# Side-chain swaps in a nanobody against a DNA ligase D phosphoesterase domain

The target is a DNA ligase D 3'-phosphoesterase domain-containing protein.

Target sequence: MDGEDDGLRDYHGKRDFGRTGEPAGPGAPGEGGAPGGDGPPRFVVQIHDASTLHFDFRLQVADVLKSWSVPKGPSADPRDKRLAVPTEDHPLEYEEFEGVIPAGEYGGGTVIVWDHGTYEPLSHDRRGRPVDFAESLAHGHARFRLHGAKLRGEYALTRFRGGPDGDAGADAAWLLVKTAGGGRGHGTPDPRRARSARTGRTLARVAAEHGEE

Starting nanobody, numbered sequentially along the chain: QVQLVESGGGSVQAGGSLRLSCAASGNTDNIDLMGWFRQAPGKEREGVAALPVIIGIAYYADSVKGRFTVSLDNAKNTVYLQMNSLKPEDTALYYCAANYGYNDEALLKPEGYDYWGQGTQVTVSA

All structures and binding effects described here are computed predictions, and none has been measured in a laboratory.

## CDR3 and the target loops around R126 and P164

The predicted effect of E111->D on binding is positive. In the binder's CDR3, E111 has no stable partner, whereas D111 hydrogen-bonds through its backbone to target R126. The charge is unchanged, so the shorter side chain may simply let the loop settle closer. Nearby, binder I54 and Y102 gain contact with target T158, while binder I55 leaves target T158 and L175. This mutant becomes the template, the best design so far, on which new swaps are made and judged.

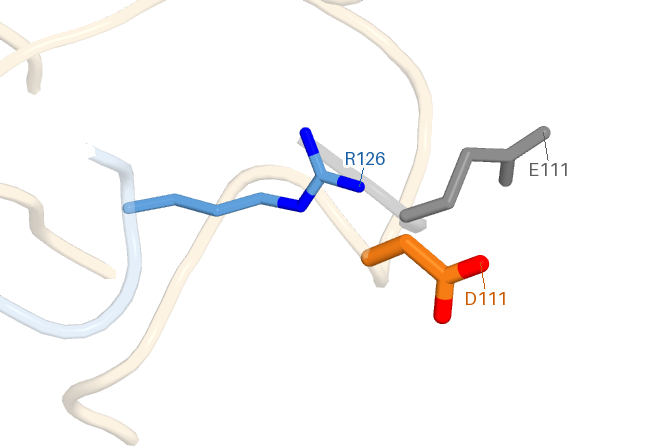
E111->D beside target R126, with the old side chain in gray, the new one in orange and the target in blue. The close-ups each come from a single predicted structure, whose polar contacts are dashed; the text follows the consensus of the predictions, so the two can differ.

For E105->A + L107->R, the computed effect on binding is favorable. Neither original CDR3 residue holds a steady contact. Now A105 rests against target P164, and R107 forms a salt bridge with target D165. In the starting design E105 lies near that same aspartate, so trading a like charge for an opposite one plausibly helps, although neither swap is tested alone. The binder also shifts: its I54 moves from target K81 and T158 to A156 and T179, its I55 regains T158, and its Y102 loses the hydrogen bond there. Both swaps join the template.

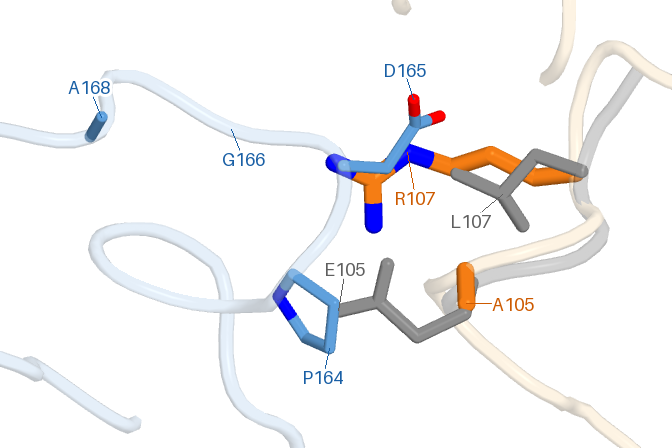
E105->A + L107->R with target P164, D165, G166 and A168.

The G112->S + D114->H mutant is predicted to engage the target more strongly than the template does. G112 only grazes target R126, but S112 hydrogen-bonds to it through its backbone. H114 gives up the salt bridges that D114 makes with target R126 and R127, yet still lies against both. Binder Y115 gains a hydrogen bond to the R127 backbone, and binder Y102 moves off target T158. Close fit and hydrogen bonding may outweigh charge pairing on this loop. The two swaps are carried forward together.

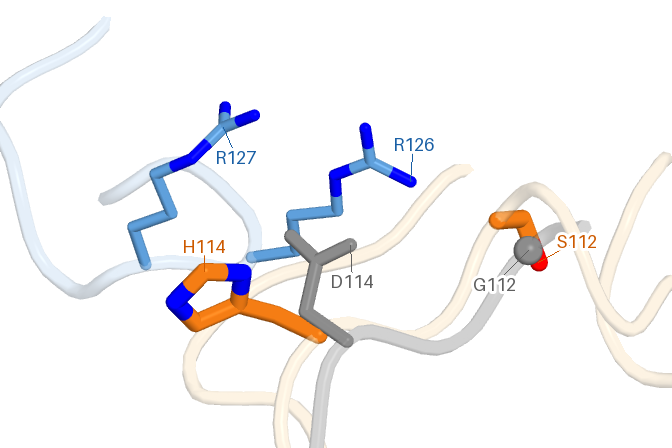
G112->S + D114->H with target R126 and R127.

## CDR3 at target H139, H141 and R159

The bottom line on Y102->D + D104->Q is much poorer predicted binding. D102 still touches target H141. Q104 keeps the main-chain hydrogen bond with target H139, but replaces the salt bridge to target R159 with packing and a hydrogen bond, and also bonds to the backbone of target G162. Binder Y100 loses its hold on target R126 and R127. Losing either the aromatic ring or the ion pair could be responsible, and the template is unchanged.

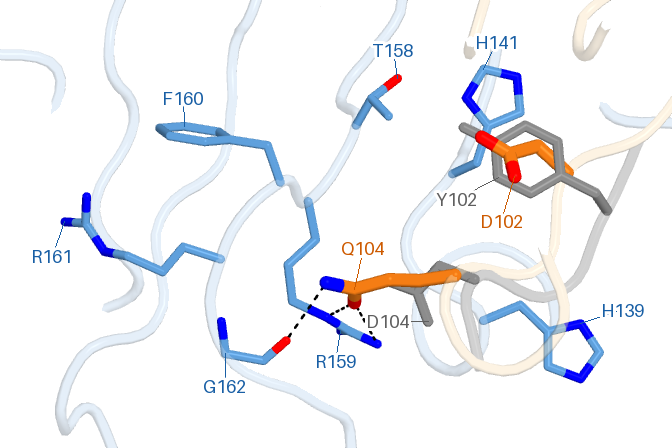
Y102->D + D104->Q with target residues including H139, H141, R159 and G162.

The modelled effect of D104->R + Y115->L on binding is strongly negative. R104 loses the aspartate's bonds to target H139 and R159, and L115 has no hydroxyl to offer the backbone of target R127. The binder repositions, and its D111 releases target R126. An arginine facing R159 would probably be repelled, though the second swap may share the blame. Neither is kept.

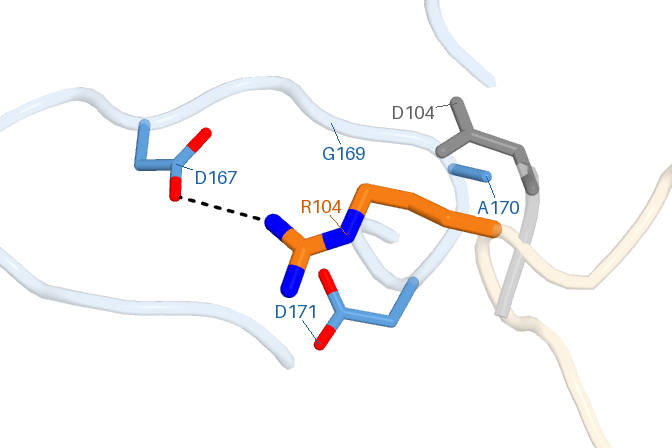
D104->R with target D167, G169, A170 and D171, the old binder laid onto the new pose.

## The CDR loops across the target's strands and adjoining loops

For I54->Q + Y102->I, the prediction is highly unfavorable. In the template, I54 of CDR2 sits on target A156, V177 and T179, and Y102 lies against target H141. The mutant cannot be placed reliably, so its contacts are unknown. A polar amide probably suits that largely nonpolar patch poorly, and isoleucine offers the histidine no flat ring. The template stands.

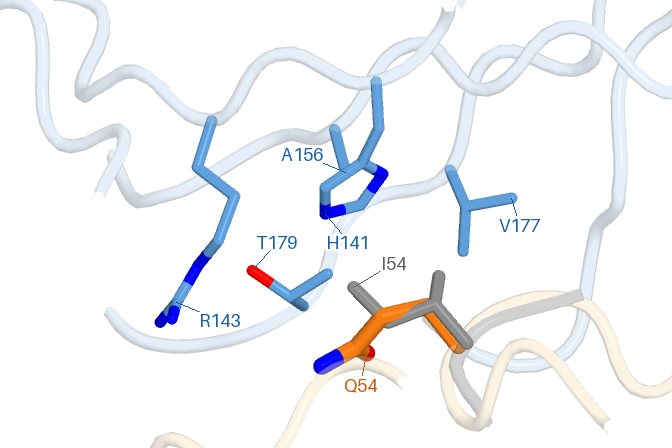
I54->Q with target H141, R143, A156, V177 and T179.

The G101->F + Y102->L mutant is expected to engage the target far less strongly than the template. G101 makes a main-chain hydrogen bond with target D125, whereas F101 instead presses against target H124, D125 and H139. L102 stays on target H141, but binder Y100 and H114 lose contacts with the target's R126 loop. Added bulk at position 101 may hold the two backbones apart, although the change at 102 clouds that reading. Both swaps are dropped.

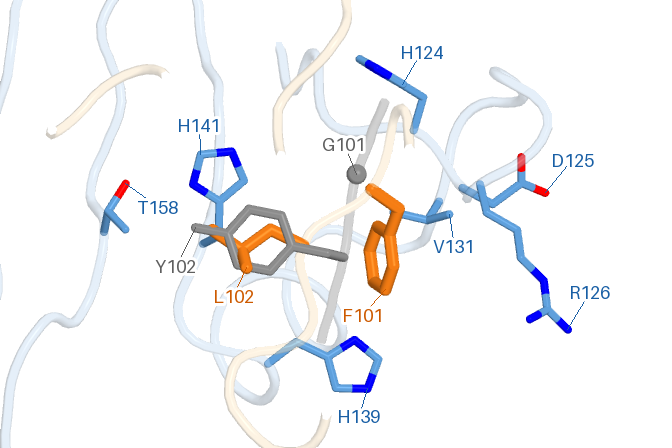
G101->F + Y102->L with target residues including H124, D125, H139 and H141.

The net result of D29->I + D32->G, both in CDR1, is much weaker predicted binding. Position 29 has no lasting contact before or after. D32, however, packs and hydrogen-bonds with target H141 and pairs with the charge of target R143, and glycine does none of this. Binder Y115 also loses its bond to target R127. Removal of D32 is the likelier cause, and the template keeps both aspartates.

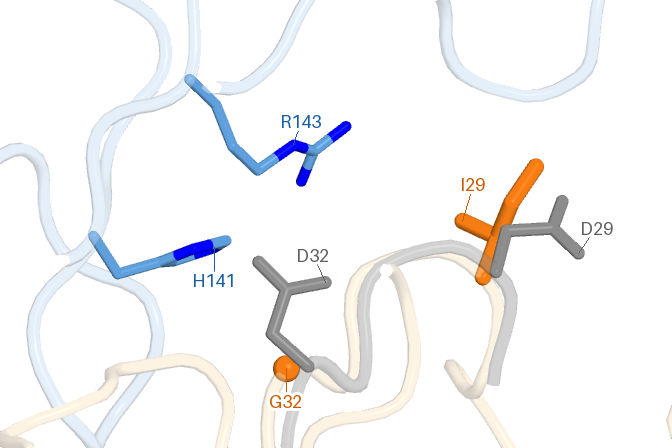
D29->I + D32->G with target H141 and R143.

The computed effect of I55->R + Y100->F on binding is sharply negative. Template I55 nestles against target T158, F160 and L175, while Y100 runs along target R126, R127 and G128, bonding main chain to main chain with R126. No dependable arrangement emerges for the mutant. A charge on a hydrophobic patch is a plausible cause, but the missing tyrosine hydroxyl cannot be excluded. The pair is set aside.

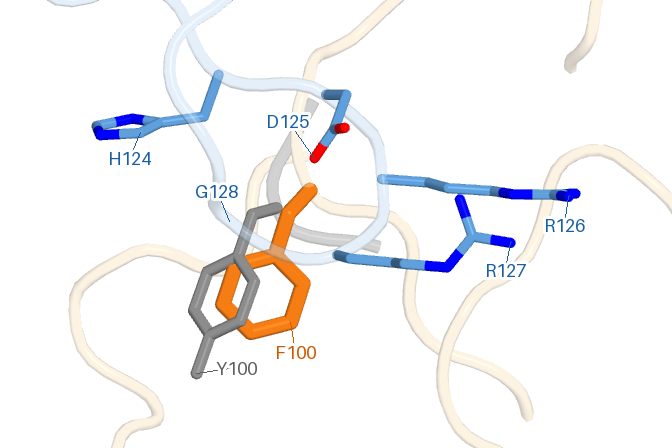
Y100->F with target H124 through G128, the mutant laid onto the template's pose.

Y102->R alone has a markedly unfavorable predicted effect on binding. The tyrosine lies against target H141, and with arginine in its place the complex is no longer modelled with confidence. A flexible cation probably substitutes badly for a ring on a surface that already carries target R143 and R159. Y102 stays in the template.

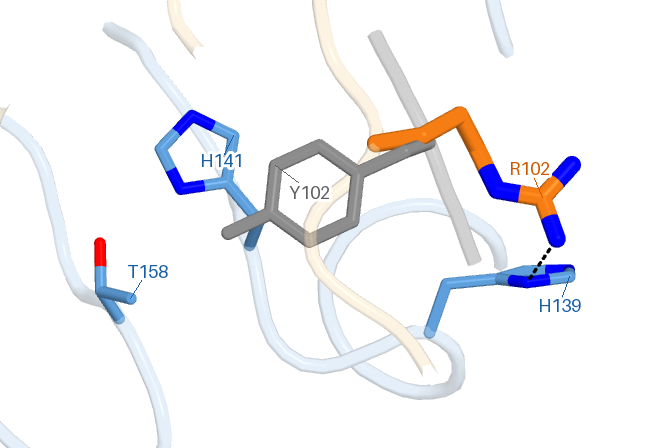
Y102->R with target H139, H141 and T158.

The I54->K mutant is modelled as engaging the target much more weakly than the template. Isoleucine covers target A156, V177 and T179, whereas lysine reaches only T179. Farther away, binder Y100 stops packing against target R126, and binder Y115 loses its bond to target R127. This single swap suggests that the patch needs a branched, nonpolar side chain, in line with the earlier glutamine mutant. I54 is retained.

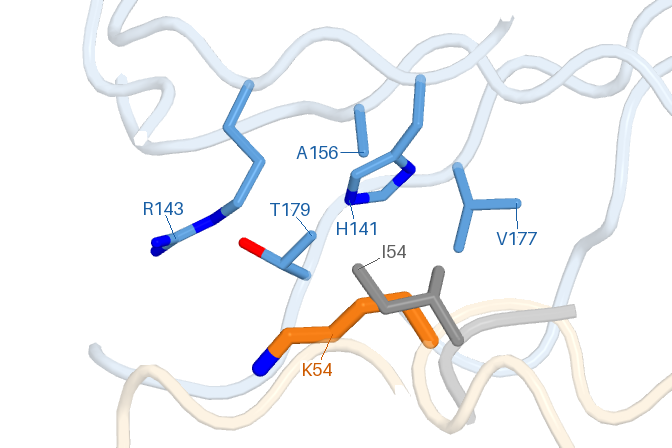
I54->K with target H141, R143, A156, V177 and T179.

Overall, Y102->F + N103->T gives far poorer computed binding. F102 still meets target H141 and T103 still meets target H139, as their predecessors do, so the local contacts do not explain the drop. The losses appear elsewhere: binder Y100, A105 and Y115 give up contacts with target R126, P164 and R127, respectively. Neither swap is adopted.

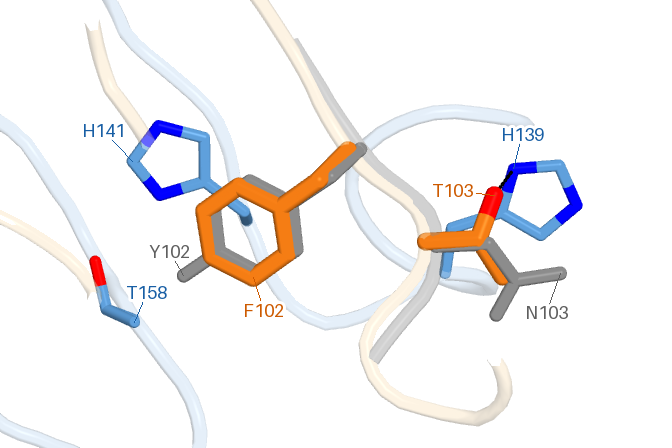
Y102->F + N103->T with target H139, H141 and T158.

The expected effect of G101->R + A105->L on binding is strongly negative. In the template, G101 bonds to the backbone of target D125 and A105 fits against target P164. The mutant has no trustworthy docked position. Both swaps enlarge a small residue that lies close to the target, so crowding is a reasonable guess. The template remains as it is.

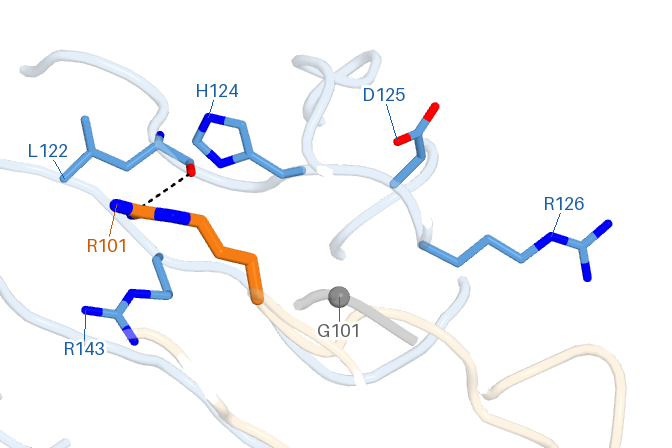
G101->R with target L122, H124, D125, R126 and R143.

For D32->E + Y100->Q, the modelled effect on binding is very unfavorable. E32 preserves the contacts with target H141 and the salt bridge to target R143, but no longer packs against that arginine. Q100 keeps its main-chain bond to target R126 and still touches R127 and G128, but loses the packing on R126. Binder Y115 releases target R127, while binder Y102 picks up target T158. Keeping the polar bonds at 32 and 100 seems insufficient without the close fit, and the mutant is discarded.

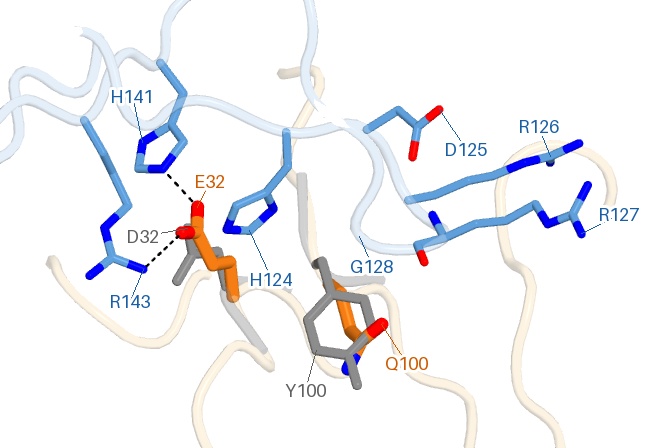
D32->E + Y100->Q with target residues including R126, R127, G128, H141 and R143.

## The CDR3 flanks and the target surface at R126, F160 and P164

The N99->E + N103->G mutant is predicted to hold the target far less strongly than the template does. N99 leans on target R126, but E99 finds no steady partner despite its complementary charge. G103 loses the asparagine's contact with target H139 and merely brushes H141. Binder Y100 loses its main-chain bond and much of its packing on the R126 loop. New contacts from binder I57 to target L175 and from binder H114 to R126 apparently do not compensate, so the template stands.

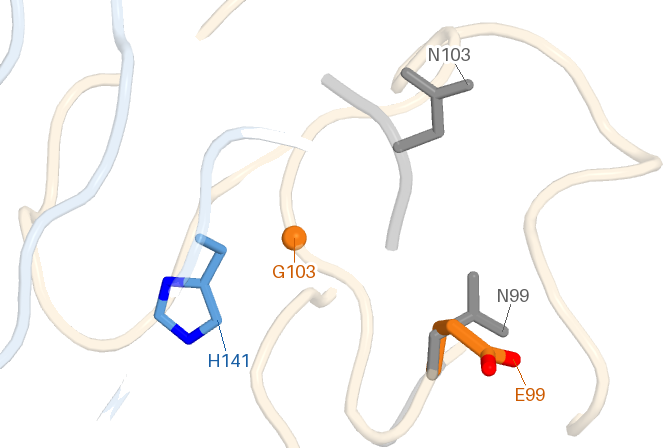
N99->E + N103->G with target H141, the old binder laid onto the new pose.

The upshot of Y113->D + Y115->Q is much poorer predicted binding. Position 113 only skims target R126 with either residue. Q115 likewise skims R126 and lacks the tyrosine's bond to the backbone of target R127. Binder N99 and Y100 lose contacts on that loop, although binder Y102 gains target G140 and T158, and binder A105 gains target D165. One or both tyrosines may help brace CDR3, and both are retained.

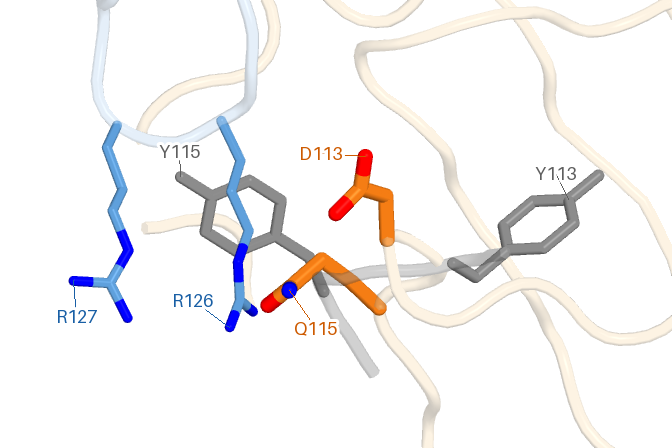
Y113->D + Y115->Q with target R126 and R127.

The computed effect of I57->G on binding is large and negative. In CDR2, I57 rests on the ring of target F160, and without its side chain the binder has no well-defined placement. Glycine removes hydrophobic surface and may also loosen the loop that carries binder I54 and I55. The swap is not carried forward.

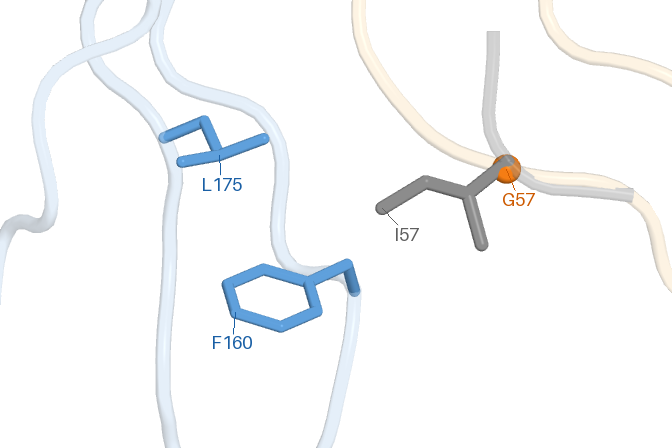
I57->G with target F160 and L175, the mutant laid onto the template's pose.

For A105->V + Y115->V, the predicted effect is highly unfavorable. Template A105 touches target P164 and Y115 bonds to the backbone of target R127, but the mutant's position is too uncertain to assign contacts. Valine may be too bulky at 105, and its side chain cannot hydrogen-bond at 115. The two effects cannot be separated, and neither swap is kept.

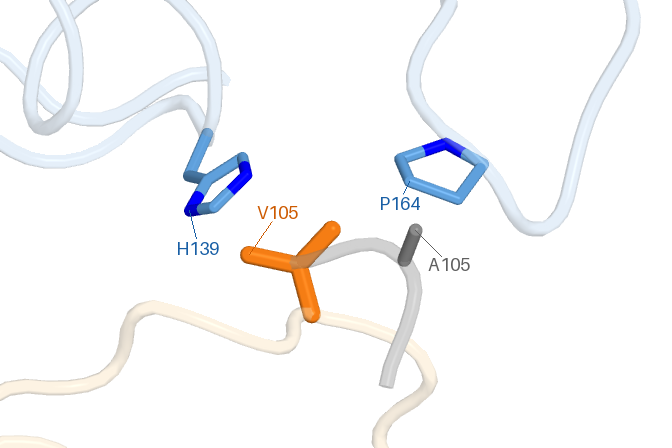
A105->V with target H139 and P164.

## The whole interface

The best design carries E105->A + L107->R + E111->D + G112->S + D114->H. It is predicted to bind far better than the starting nanobody, and its interface is modelled with confidence.

Final sequence: QVQLVESGGGSVQAGGSLRLSCAASGNTDNIDLMGWFRQAPGKEREGVAALPVIIGIAYYADSVKGRFTVSLDNAKNTVYLQMNSLKPEDTALYYCAANYGYNDAARLKPDSYHYWGQGTQVTVSA

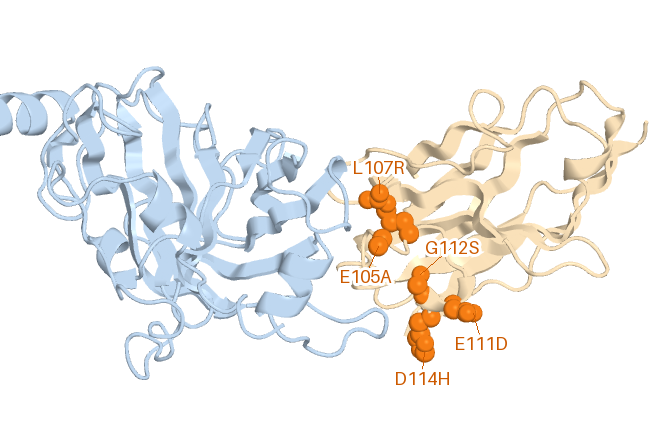
The final complex, with the target in pale blue, the binder in pale orange and the side chains that differ from the start as orange spheres.

On the target's strands, the predictions favor branched hydrophobic side chains from CDR2: I54 on target A156, V177 and T179, I55 on target T158, F160 and L175, and I57 on F160, whose backbone also bonds to binder Y59. They favor aspartates at binder positions 32 and 104, opposite target R143 and R159, with binder Y102 on target H141 and binder N103 on target H139. Single swaps support I54, I57 and Y102, while the others rest on paired swaps and contacts.

Along the target loop from D125 to G128, the predictions favor a close fit by CDR3. Binder Y100 and G101 pair with the target backbone, D111 and S112 offer their own backbones to target R126, N99 and H114 supply packing, and Y115 adds a hydrogen bond. Near target P164 and D165, they favor a small neutral residue at 105 together with arginine at 107, although the R107 salt bridge is not among the final design's steady contacts.

The predictions argue against charged or polar residues on the hydrophobic patches, extra bulk in place of G101 or A105, and replacement of the tyrosines at 100, 102 and 115. They also give no support to adding acidic residues merely because the target is rich in arginine.